Researcher: The starting design is an antibody Fv against the large ribosomal subunit protein bL12 of Rickettsia felis.

Target: MADLAKIEEQLSSLTLMQAAELVKMLEEKWGVSAAAPVAVAAAGAAAPAAEAAAEKTEFEIVLMAAGDKKVEVIKVVKDITGLGLIEAKKLVDEAPKPMKSNVKKAEAEEIKGKLEAAGAKVELK

Starting design: VH: QVQLVQSGAEVKKPGSSVKVSCKASGYTYTYLQISWVRQAPGQGLEYLGYINFEFGTTNYNEKFKGRVTITADKSTSTAYMELSSLRSEDTAVYYCAREITPVREGDGSEVWGQGTMVTVSS VL: DVVMTQSPLSLPVTLGQPASISCRSSQSLVYDDIPTDVNWFQQRPGQSPRRLIYKTSNRDSGVPDRFSGSGSGTDFTLKISRVEAEDVGVYYCMQDSQFSWTFGQGTKLEIK

Backbone model:
Amino acid sequence: MADLAKIEEQLSSLTLMQAAELVKMLEEKWGVSAAAPVAVAAAGAAAPAAEAAAEKTEFEIVLMAAGDKKVEVIKVVKDITGLGLIEAKKLVDEAPKPMKSNVKKAEAEEIKGKLEAAGAKVELK
Amino acid sequence: QVQLVQSGAEVKKPGSSVKVSCKASGYTYTYLQISWVRQAPGQGLEYLGYINFEFGTTNYNEKFKGRVTITADKSTSTAYMELSSLRSEDTAVYYCAREITPVREGDGSEVWGQGTMVTVSS
Amino acid sequence: DVVMTQSPLSLPVTLGQPASISCRSSQSLVYDDIPTDVNWFQQRPGQSPRRLIYKTSNRDSGVPDRFSGSGSGTDFTLKISRVEAEDVGVYYCMQDSQFSWTFGQGTKLEIK
């Protein structure tokens, strides 16, 4: 029988940084994504909930303002949200407004870049 | 590869309801939006509505006047389309489709489910 | 509320020749100074529809470059520069600029 207690003890001795590295290695080896917060809920995490939240792997994209090129911003918002034109226009008109959540850092920065190129002001939270 | 798998064919009596499922798999998230389209035998495509998983918003074709309800279970990446008060003219193949405008490398293209035949007869 | 009208509804074409399908909307597809777009779909016999063109003129992934889309306002066109046997099927335009999608009635392309 596998010695799960020994494995648990060894995992519990890891620092938060070491646990994050191990999760990354396992993701690559097993061909899965741990983008969901499941690994953060593991018993071995020593960090308070606030510190776990500060180690962000996902972001909320907030449209702060449309700028001078509103039509171009609306088109980009429609493309990245999948909303219909009227709903996308409403989101832009109602800025500041969240427009996409649970976005990985690389994707969030790419989307922010596209919106800013269209003239919008964007924040990642 | 993105895939959409729909529930199996159904035979229904007039006045009843049908609920068709559509499970999405094999995608890396830009967003998930599932649209529903039907096609009566020998006829064209007819839009029913969509659901955006990100916002939970729905959009419905007004022709159906509250007979259609589209819902989603984000945890299983599954959309559902329920059509009530069925009539013989609701006999059709019902498709789900993942709508996406490619804006990033790796977003993929639009994908359609295999279709679900719903037959309404007494 | 928007009606999309395709022309022709039946399109027999000789192999290797060009084909053109027109799609006209009953209303301008411009909302609050925002122009909107038309998508084009192909449905081969016995298959689910497949998107060919999105945003009026962009080919979807894997679509041959003999397909092209154009148009604005109320008039939109799908062109096939040189028809091949695999192009047999029904073609639909679709608008998504209003509250909901609206499909044209379809154009059946056949090899004569």

How does it sit?

Modeller: All structures here are predicted, and each outcome comes from comparing computed interfaces rather than from measurement. Numbering runs sequentially along each chain, not by an antibody scheme.

VH Tyr31, Gln33, Tyr50, Asn52 and Phe55 gather around target residues Thr81 to Gly84, where a helix ends in a short loop. In CDR-H3, VH Thr101 and Val103 rest against target Asp79, while VH Arg104 pairs with target Glu110. VL Tyr31, Ile34 and Thr36 cover target Leu85, and VL Asp32, Lys55 and Asp96 form salt bridges with target Lys89, Asp79 and Lys78, respectively. This is our first template, the running best against which a round is judged.

Researcher: Consider VH threonine 101 to glycine with VH proline 102 to glycine. Does the pair raise, lower, or preserve predicted binding?

Modeller: Preserves it, and the template stays. VH Thr101 originally touches target Asp79, while VH Pro102 has no stable partner. The variant's pose is too uncertain to explain the result.

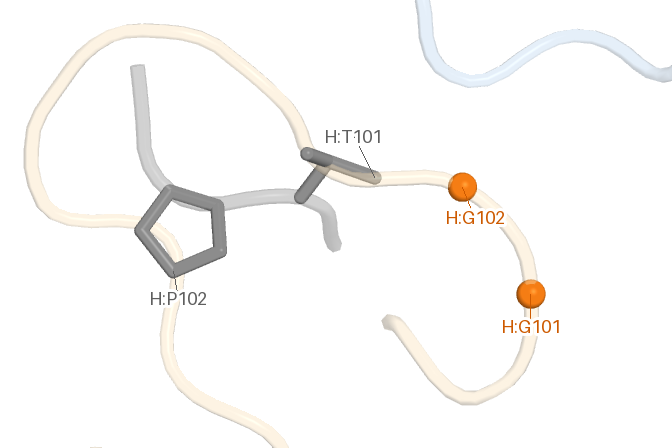
VH threonine 101 and proline 102 to glycine, with old side chains gray and new ones orange; target residues, blue in close-ups, are too distant to appear here. In every panel, a dashed line is a polar contact in that particular model; the text goes by what most predictions agree on, which may be fewer bonds.

Researcher: Will the target be bound less tightly after VH asparagine 52 to valine?

Modeller: No, far more tightly in the prediction, and this becomes the template. Asparagine hydrogen-bonds to the backbone of target Thr81, whereas valine lies against target Leu83 and Glu87. The pose shifts: VH Gln33 leaves target Gly82, VH Tyr31 reaches target Leu83, and VH Thr30 meets target Met99 and Ser101. A compact nonpolar side chain probably suits the leucine better than an amide does.

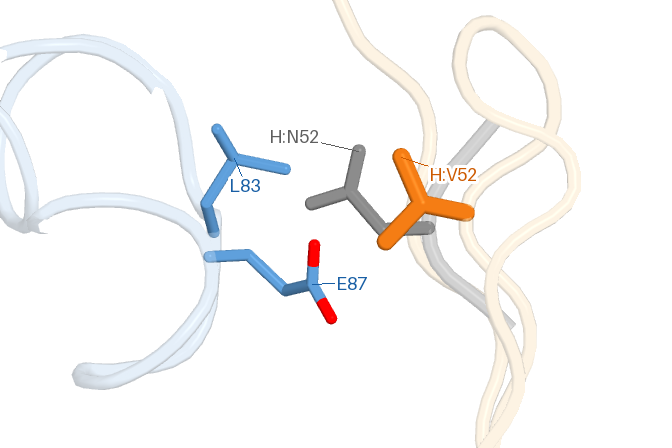
VH asparagine 52 to valine beside target Leu83 and Glu87, with the old binder overlaid on the new pose.

Researcher: Does the VL glutamine 98 to leucine variant weaken or strengthen the association?

Modeller: Neither, as modelled, so glutamine stays. It only grazes target Ile86, and leucine only grazes target Leu85, apparently burying too little surface to matter.

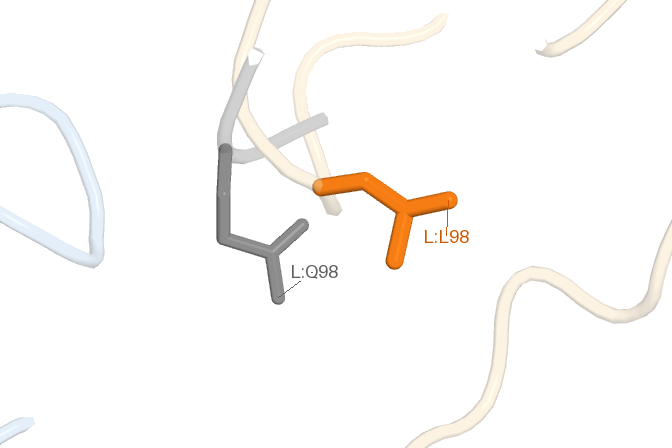
VL glutamine 98 to leucine, with no target residue near enough to draw.

Researcher: Say what VH threonine 28 to leucine does to the interaction.

Modeller: Nothing notable; the predicted interaction holds, as does the template. Threonine brushes target Asn102 and leucine finds no lasting contact, which suggests a peripheral position.

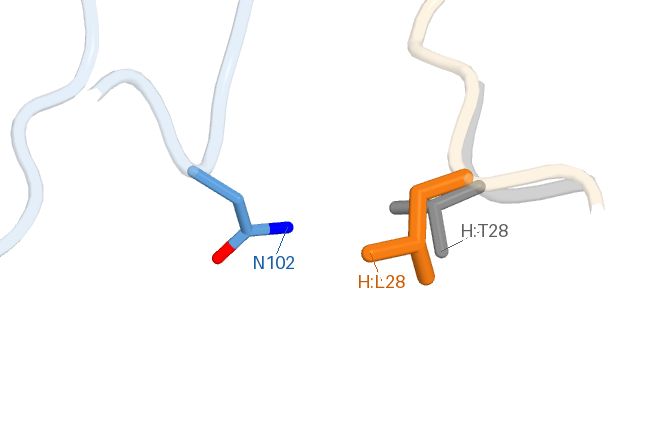
VH threonine 28 to leucine near target Asn102.

Researcher: Consider VH arginine 104 to alanine. Does it raise, lower, or preserve binding?

Modeller: It is predicted to preserve it, and arginine is kept. The salt bridge to target Glu110 and contact with target Glu107 disappear, but alanine sits against target Glu110 and Ile111. That packing may compensate, or the bridge may contribute little.

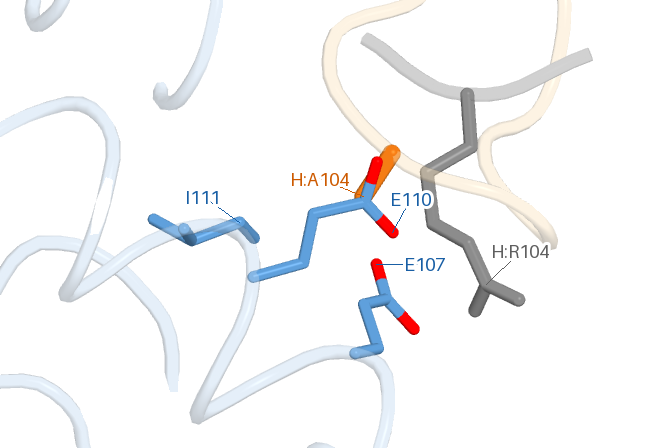
VH arginine 104 to alanine with target Glu107, Glu110 and Ile111.

Researcher: Will the target be bound less tightly after VH threonine 101 to glycine plus VH glycine 108 to asparagine?

Modeller: Yes, less tightly by prediction, so the pair is dropped. VH Gly101 replaces packing against target Asp79 with a hydrogen bond between their backbones, and VH Thr30 and Tyr31 lose target Met99. Neither residue at VH 108 steadily touches the target. This round cannot assign the loss to either substitution.

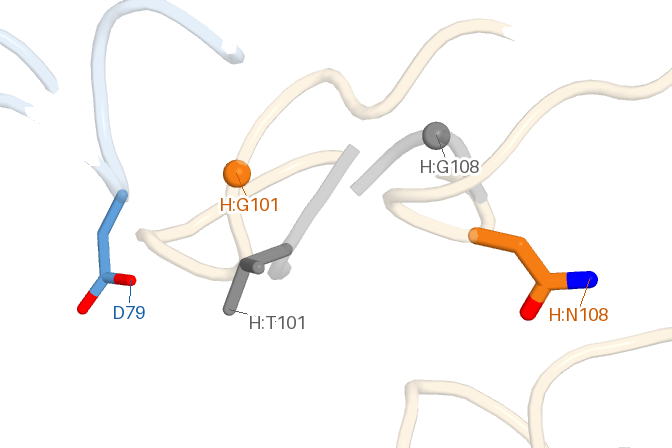
VH threonine 101 to glycine and glycine 108 to asparagine, with target Asp79.

Researcher: Does VH glutamate 105 to aspartate weaken or strengthen the association?

Modeller: Neither, in the computed comparison, and the template stands. The charge is conserved, and neither acid has a consistent partner on the target.

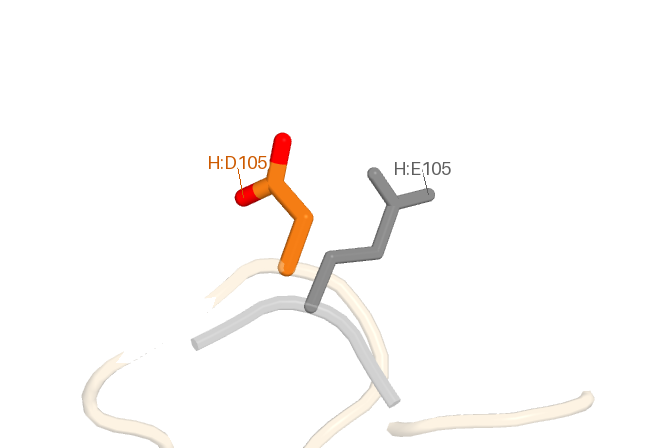
VH glutamate 105 to aspartate, with no target residue in drawing range.

Researcher: Say what VH threonine 101 to glycine does together with VL phenylalanine 99 to glycine.

Modeller: They tighten the predicted interaction, and both enter the template. Threonine's packing against target Asp79 and phenylalanine's against target Ile86 dwindle to glancing contacts. Meanwhile VH Pro102 settles against target Asp79, and VH Glu99 gains a salt bridge with target Lys78. Removing bulk may let the loops seat better, but the gain belongs to the pair.

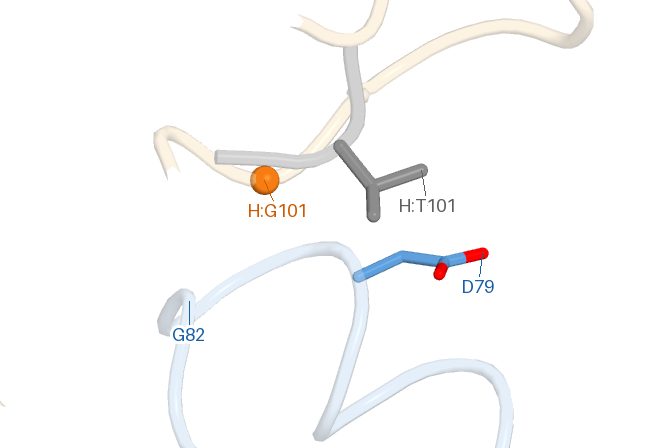
VH threonine 101 to glycine near target Asp79 and Gly82.

Researcher: Consider VH glycine 108 to asparagine by itself. Does it raise, lower, or preserve predicted binding?

Modeller: Preserves it, so glycine remains. Again neither residue holds a target contact. This variant differs from the earlier, weaker one carrying VH Asn108 only by VL Gly99, which indirectly suggests that removing the phenylalanine helps in that setting.

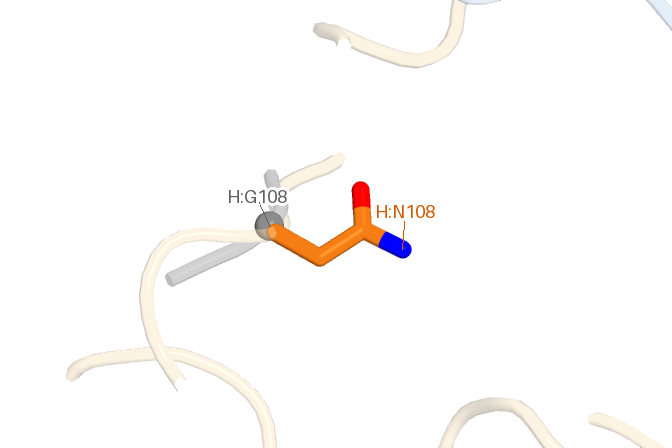
VH glycine 108 to asparagine, with no target residue close enough to show.

Researcher: Will the target be bound less tightly after VH glutamate 99 to leucine and VH valine 103 to isoleucine?

Modeller: No, about equally tightly as modelled, and neither is adopted. Leucine gives up the salt bridge to target Lys78. VH 103 moves from target Ile111 and Lys114 to target Asp79, with packing and a backbone hydrogen bond. The losses and gains may cancel.

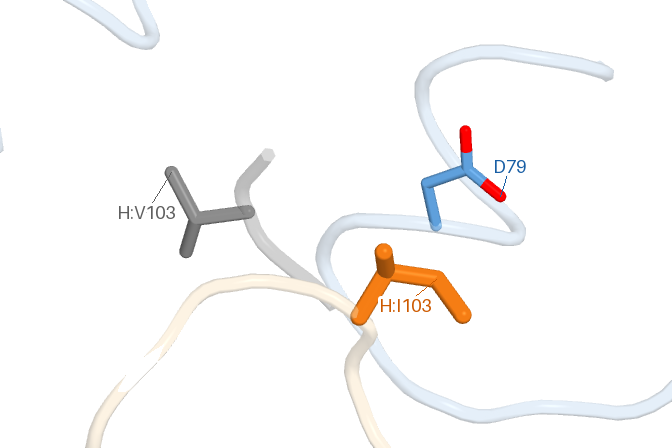
VH valine 103 to isoleucine beside target Asp79.

Researcher: Does the VH proline 102 to glycine variant weaken or strengthen the association?

Modeller: It is expected to do neither, leaving the template unchanged. Proline leans on target Asp79, while glycine bonds to its backbone. Glycine has the backbone NH that proline lacks, but lost packing and added flexibility may offset that bond.

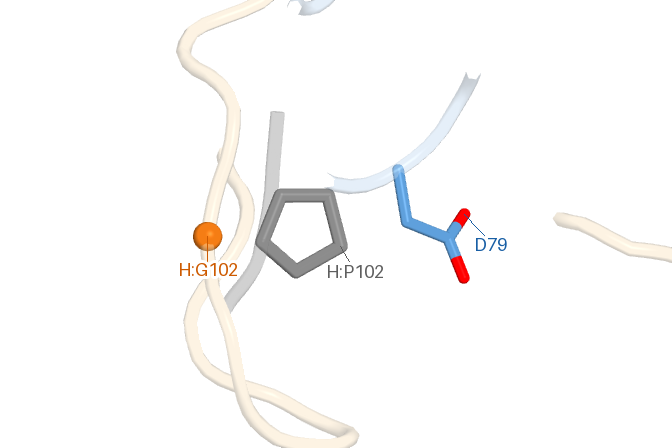
VH proline 102 to glycine beside target Asp79.

Researcher: Say what VH proline 102 to arginine does to the interaction.

Modeller: It tightens the modelled interaction and joins the template. Arginine keeps the packing against target Asp79 and adds both a backbone hydrogen bond and a salt bridge to it, although VH Glu99 loses target Lys78. Since glycine makes the backbone bond without a gain, the long, positive side chain is the likely advantage.

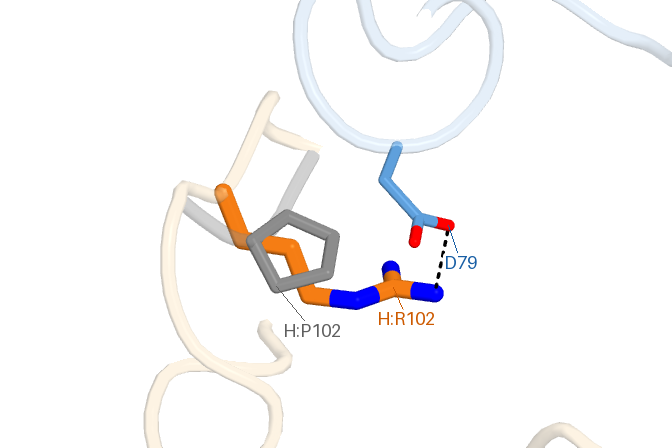
VH proline 102 to arginine beside target Asp79.

Researcher: Consider VH tyrosine 50 to arginine. Does it raise, lower, or preserve binding?

Modeller: Preserves it, according to the prediction, so tyrosine stays. Both lie against target Glu87, tyrosine with a hydrogen bond and arginine with a salt bridge. The cost of taking a charge out of water may cancel the added attraction.

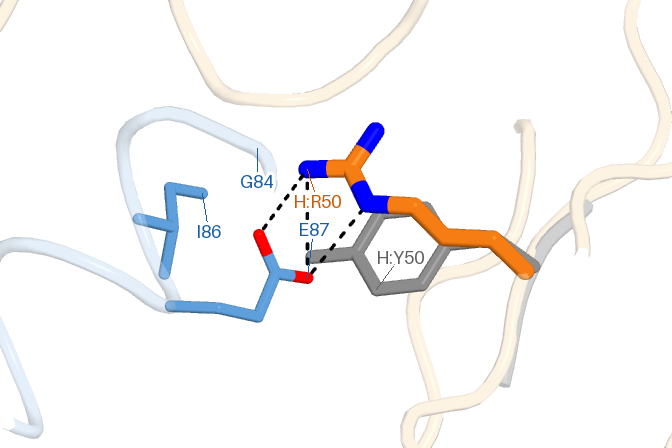
VH tyrosine 50 to arginine with target Gly84, Ile86 and Glu87.

Researcher: Will the target be bound less tightly after VH threonine 57 to asparagine?

Modeller: No, predicted binding is about equally tight, and threonine is retained. Both hydrogen-bond to target Glu87. Asparagine also presses against target Glu87 and Lys90, but VH Phe55 loses those same contacts, so the packing seems merely redistributed.

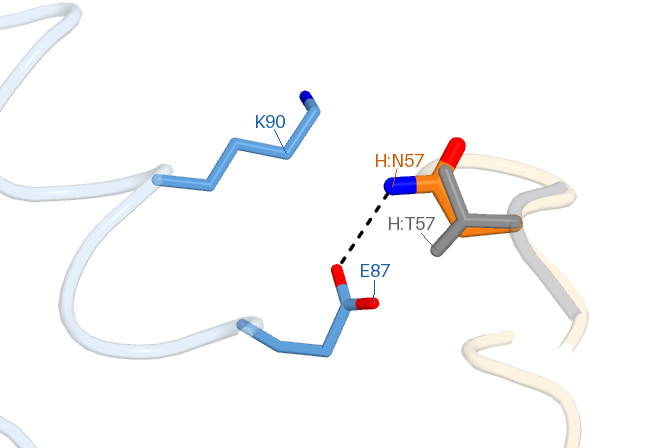
VH threonine 57 to asparagine with target Glu87 and Lys90.

Researcher: Does the VH tyrosine 31 to phenylalanine variant weaken or strengthen the association?

Modeller: Weakens it in the prediction, so the template keeps tyrosine. The ring still meets target Thr81, Leu83, Leu91 and Met99, but loses its packing with target Pro98 and the hydrogen bond to that residue's backbone. The hydroxyl probably anchors the ring at the edge of this largely nonpolar patch.

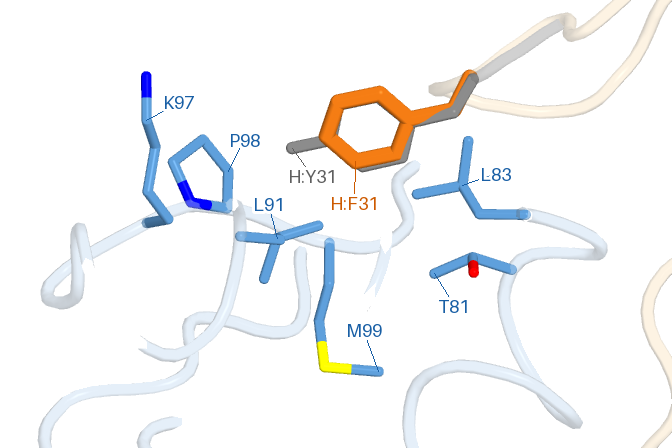
VH tyrosine 31 to phenylalanine among target Thr81, Leu83, Leu91, Lys97, Pro98 and Met99.

Researcher: Say what VH arginine 102 to aspartate does to the interaction.

Modeller: It loosens the computed interaction, and arginine stays. The backbone bond to target Asp79 survives, but the packing and salt bridge go. A short acid is a poor partner for another acid, which supports the inference that arginine's side chain supplies the benefit.

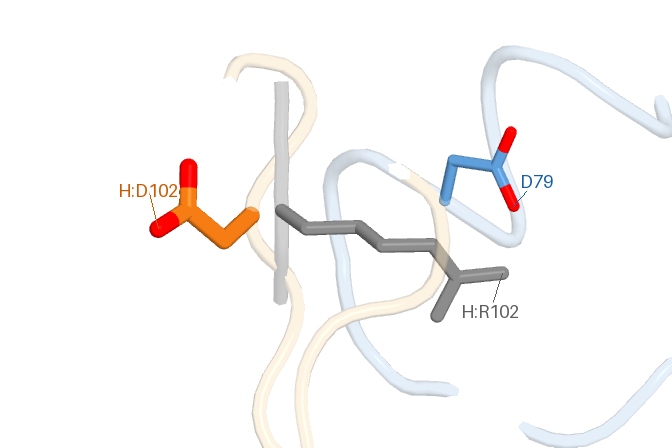
VH arginine 102 to aspartate beside target Asp79.

Researcher: Consider VH threonine 30 to glutamine. Does it raise, lower, or preserve predicted binding?

Modeller: Preserves it, with no change of template. Threonine touches target Lys100 and bonds to the backbone of target Ser101. Glutamine touches target Pro98 and Met99 and also bonds to that serine, so this strand appears to accept either polar residue.

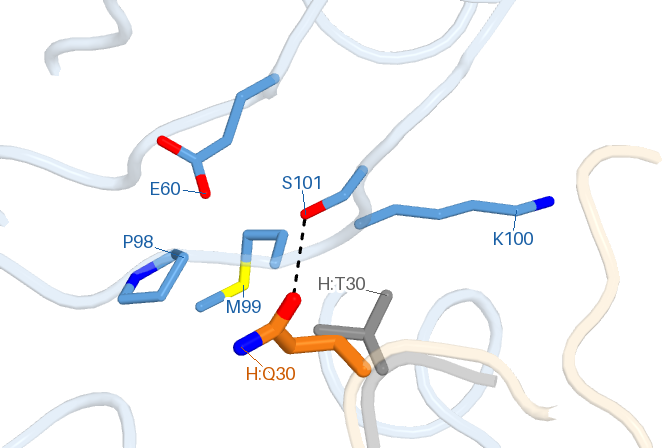
VH threonine 30 to glutamine with target Glu60 and Pro98 through Ser101.

Researcher: Will the target be bound less tightly after VH glutamate 105 to aspartate on the present template?

Modeller: No, about equally tightly as computed, and glutamate remains. Either acid now sits near target Asp79, so shortening the side chain leaves the like charges close together.

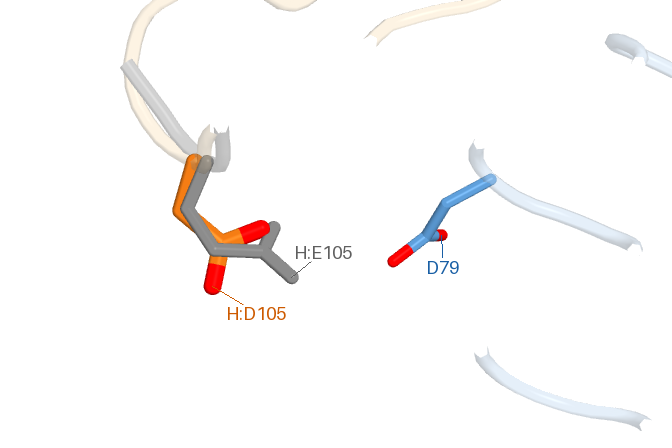
VH glutamate 105 to aspartate near target Asp79.

Researcher: Which design ranks best overall?

Modeller: The one carrying VH asparagine 52 to valine, VH threonine 101 to glycine, VH proline 102 to arginine and VL phenylalanine 99 to glycine. Its predicted binding is far better than the starting design's, and its interface is modelled with confidence.

Final design: VH: QVQLVQSGAEVKKPGSSVKVSCKASGYTYTYLQISWVRQAPGQGLEYLGYIVFEFGTTNYNEKFKGRVTITADKSTSTAYMELSSLRSEDTAVYYCAREIGRVREGDGSEVWGQGTMVTVSS VL: DVVMTQSPLSLPVTLGQPASISCRSSQSLVYDDIPTDVNWFQQRPGQSPRRLIYKTSNRDSGVPDRFSGSGSGTDFTLKISRVEAEDVGVYYCMQDSQGSWTFGQGTKLEIK

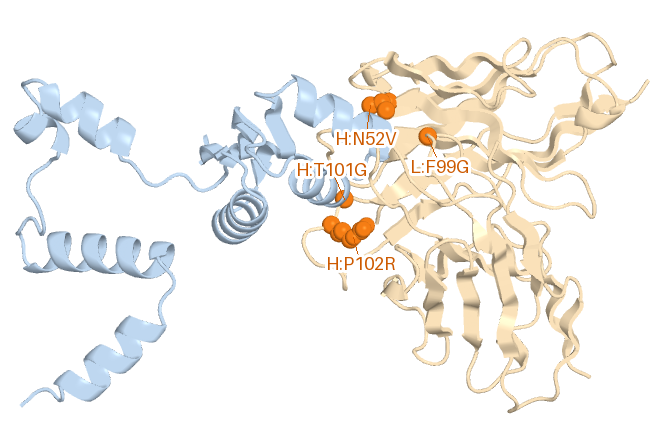
The whole final complex, with the target pale blue, the binder pale orange and side chains that differ from the start as orange spheres.

Researcher: What does this target want from a binder?

Modeller: The predictions favor nonpolar cover over target Leu83, from a compact valine at VH 52 alongside VH Phe55 and Tyr31, whose hydroxyl reaches the backbone of target Pro98. They also favor a long, positive side chain at VH 102, joining VL Lys55 at target Asp79, and glycines at VH 101 and VL 99 taken together.

Around that core, VH 30 accepts either polar residue tried against target Ser101, as do VH 50 and 57 against target Glu87. VH Val103 and Arg104 meet the helix around target Glu110, though alanine serves about as well at VH 104. VL Tyr31 and Ile34 cover target Leu85 and VL Asp32 pairs with target Lys89, but no round tests those three.

The predictions argue against asparagine at VH 52, removing the hydroxyl at VH 31, aspartate at VH 102, and combining VH Gly101 with VH Asn108 while VL Phe99 remains. They show little to gain from leucine at fringe positions such as VH 28 and VL 98.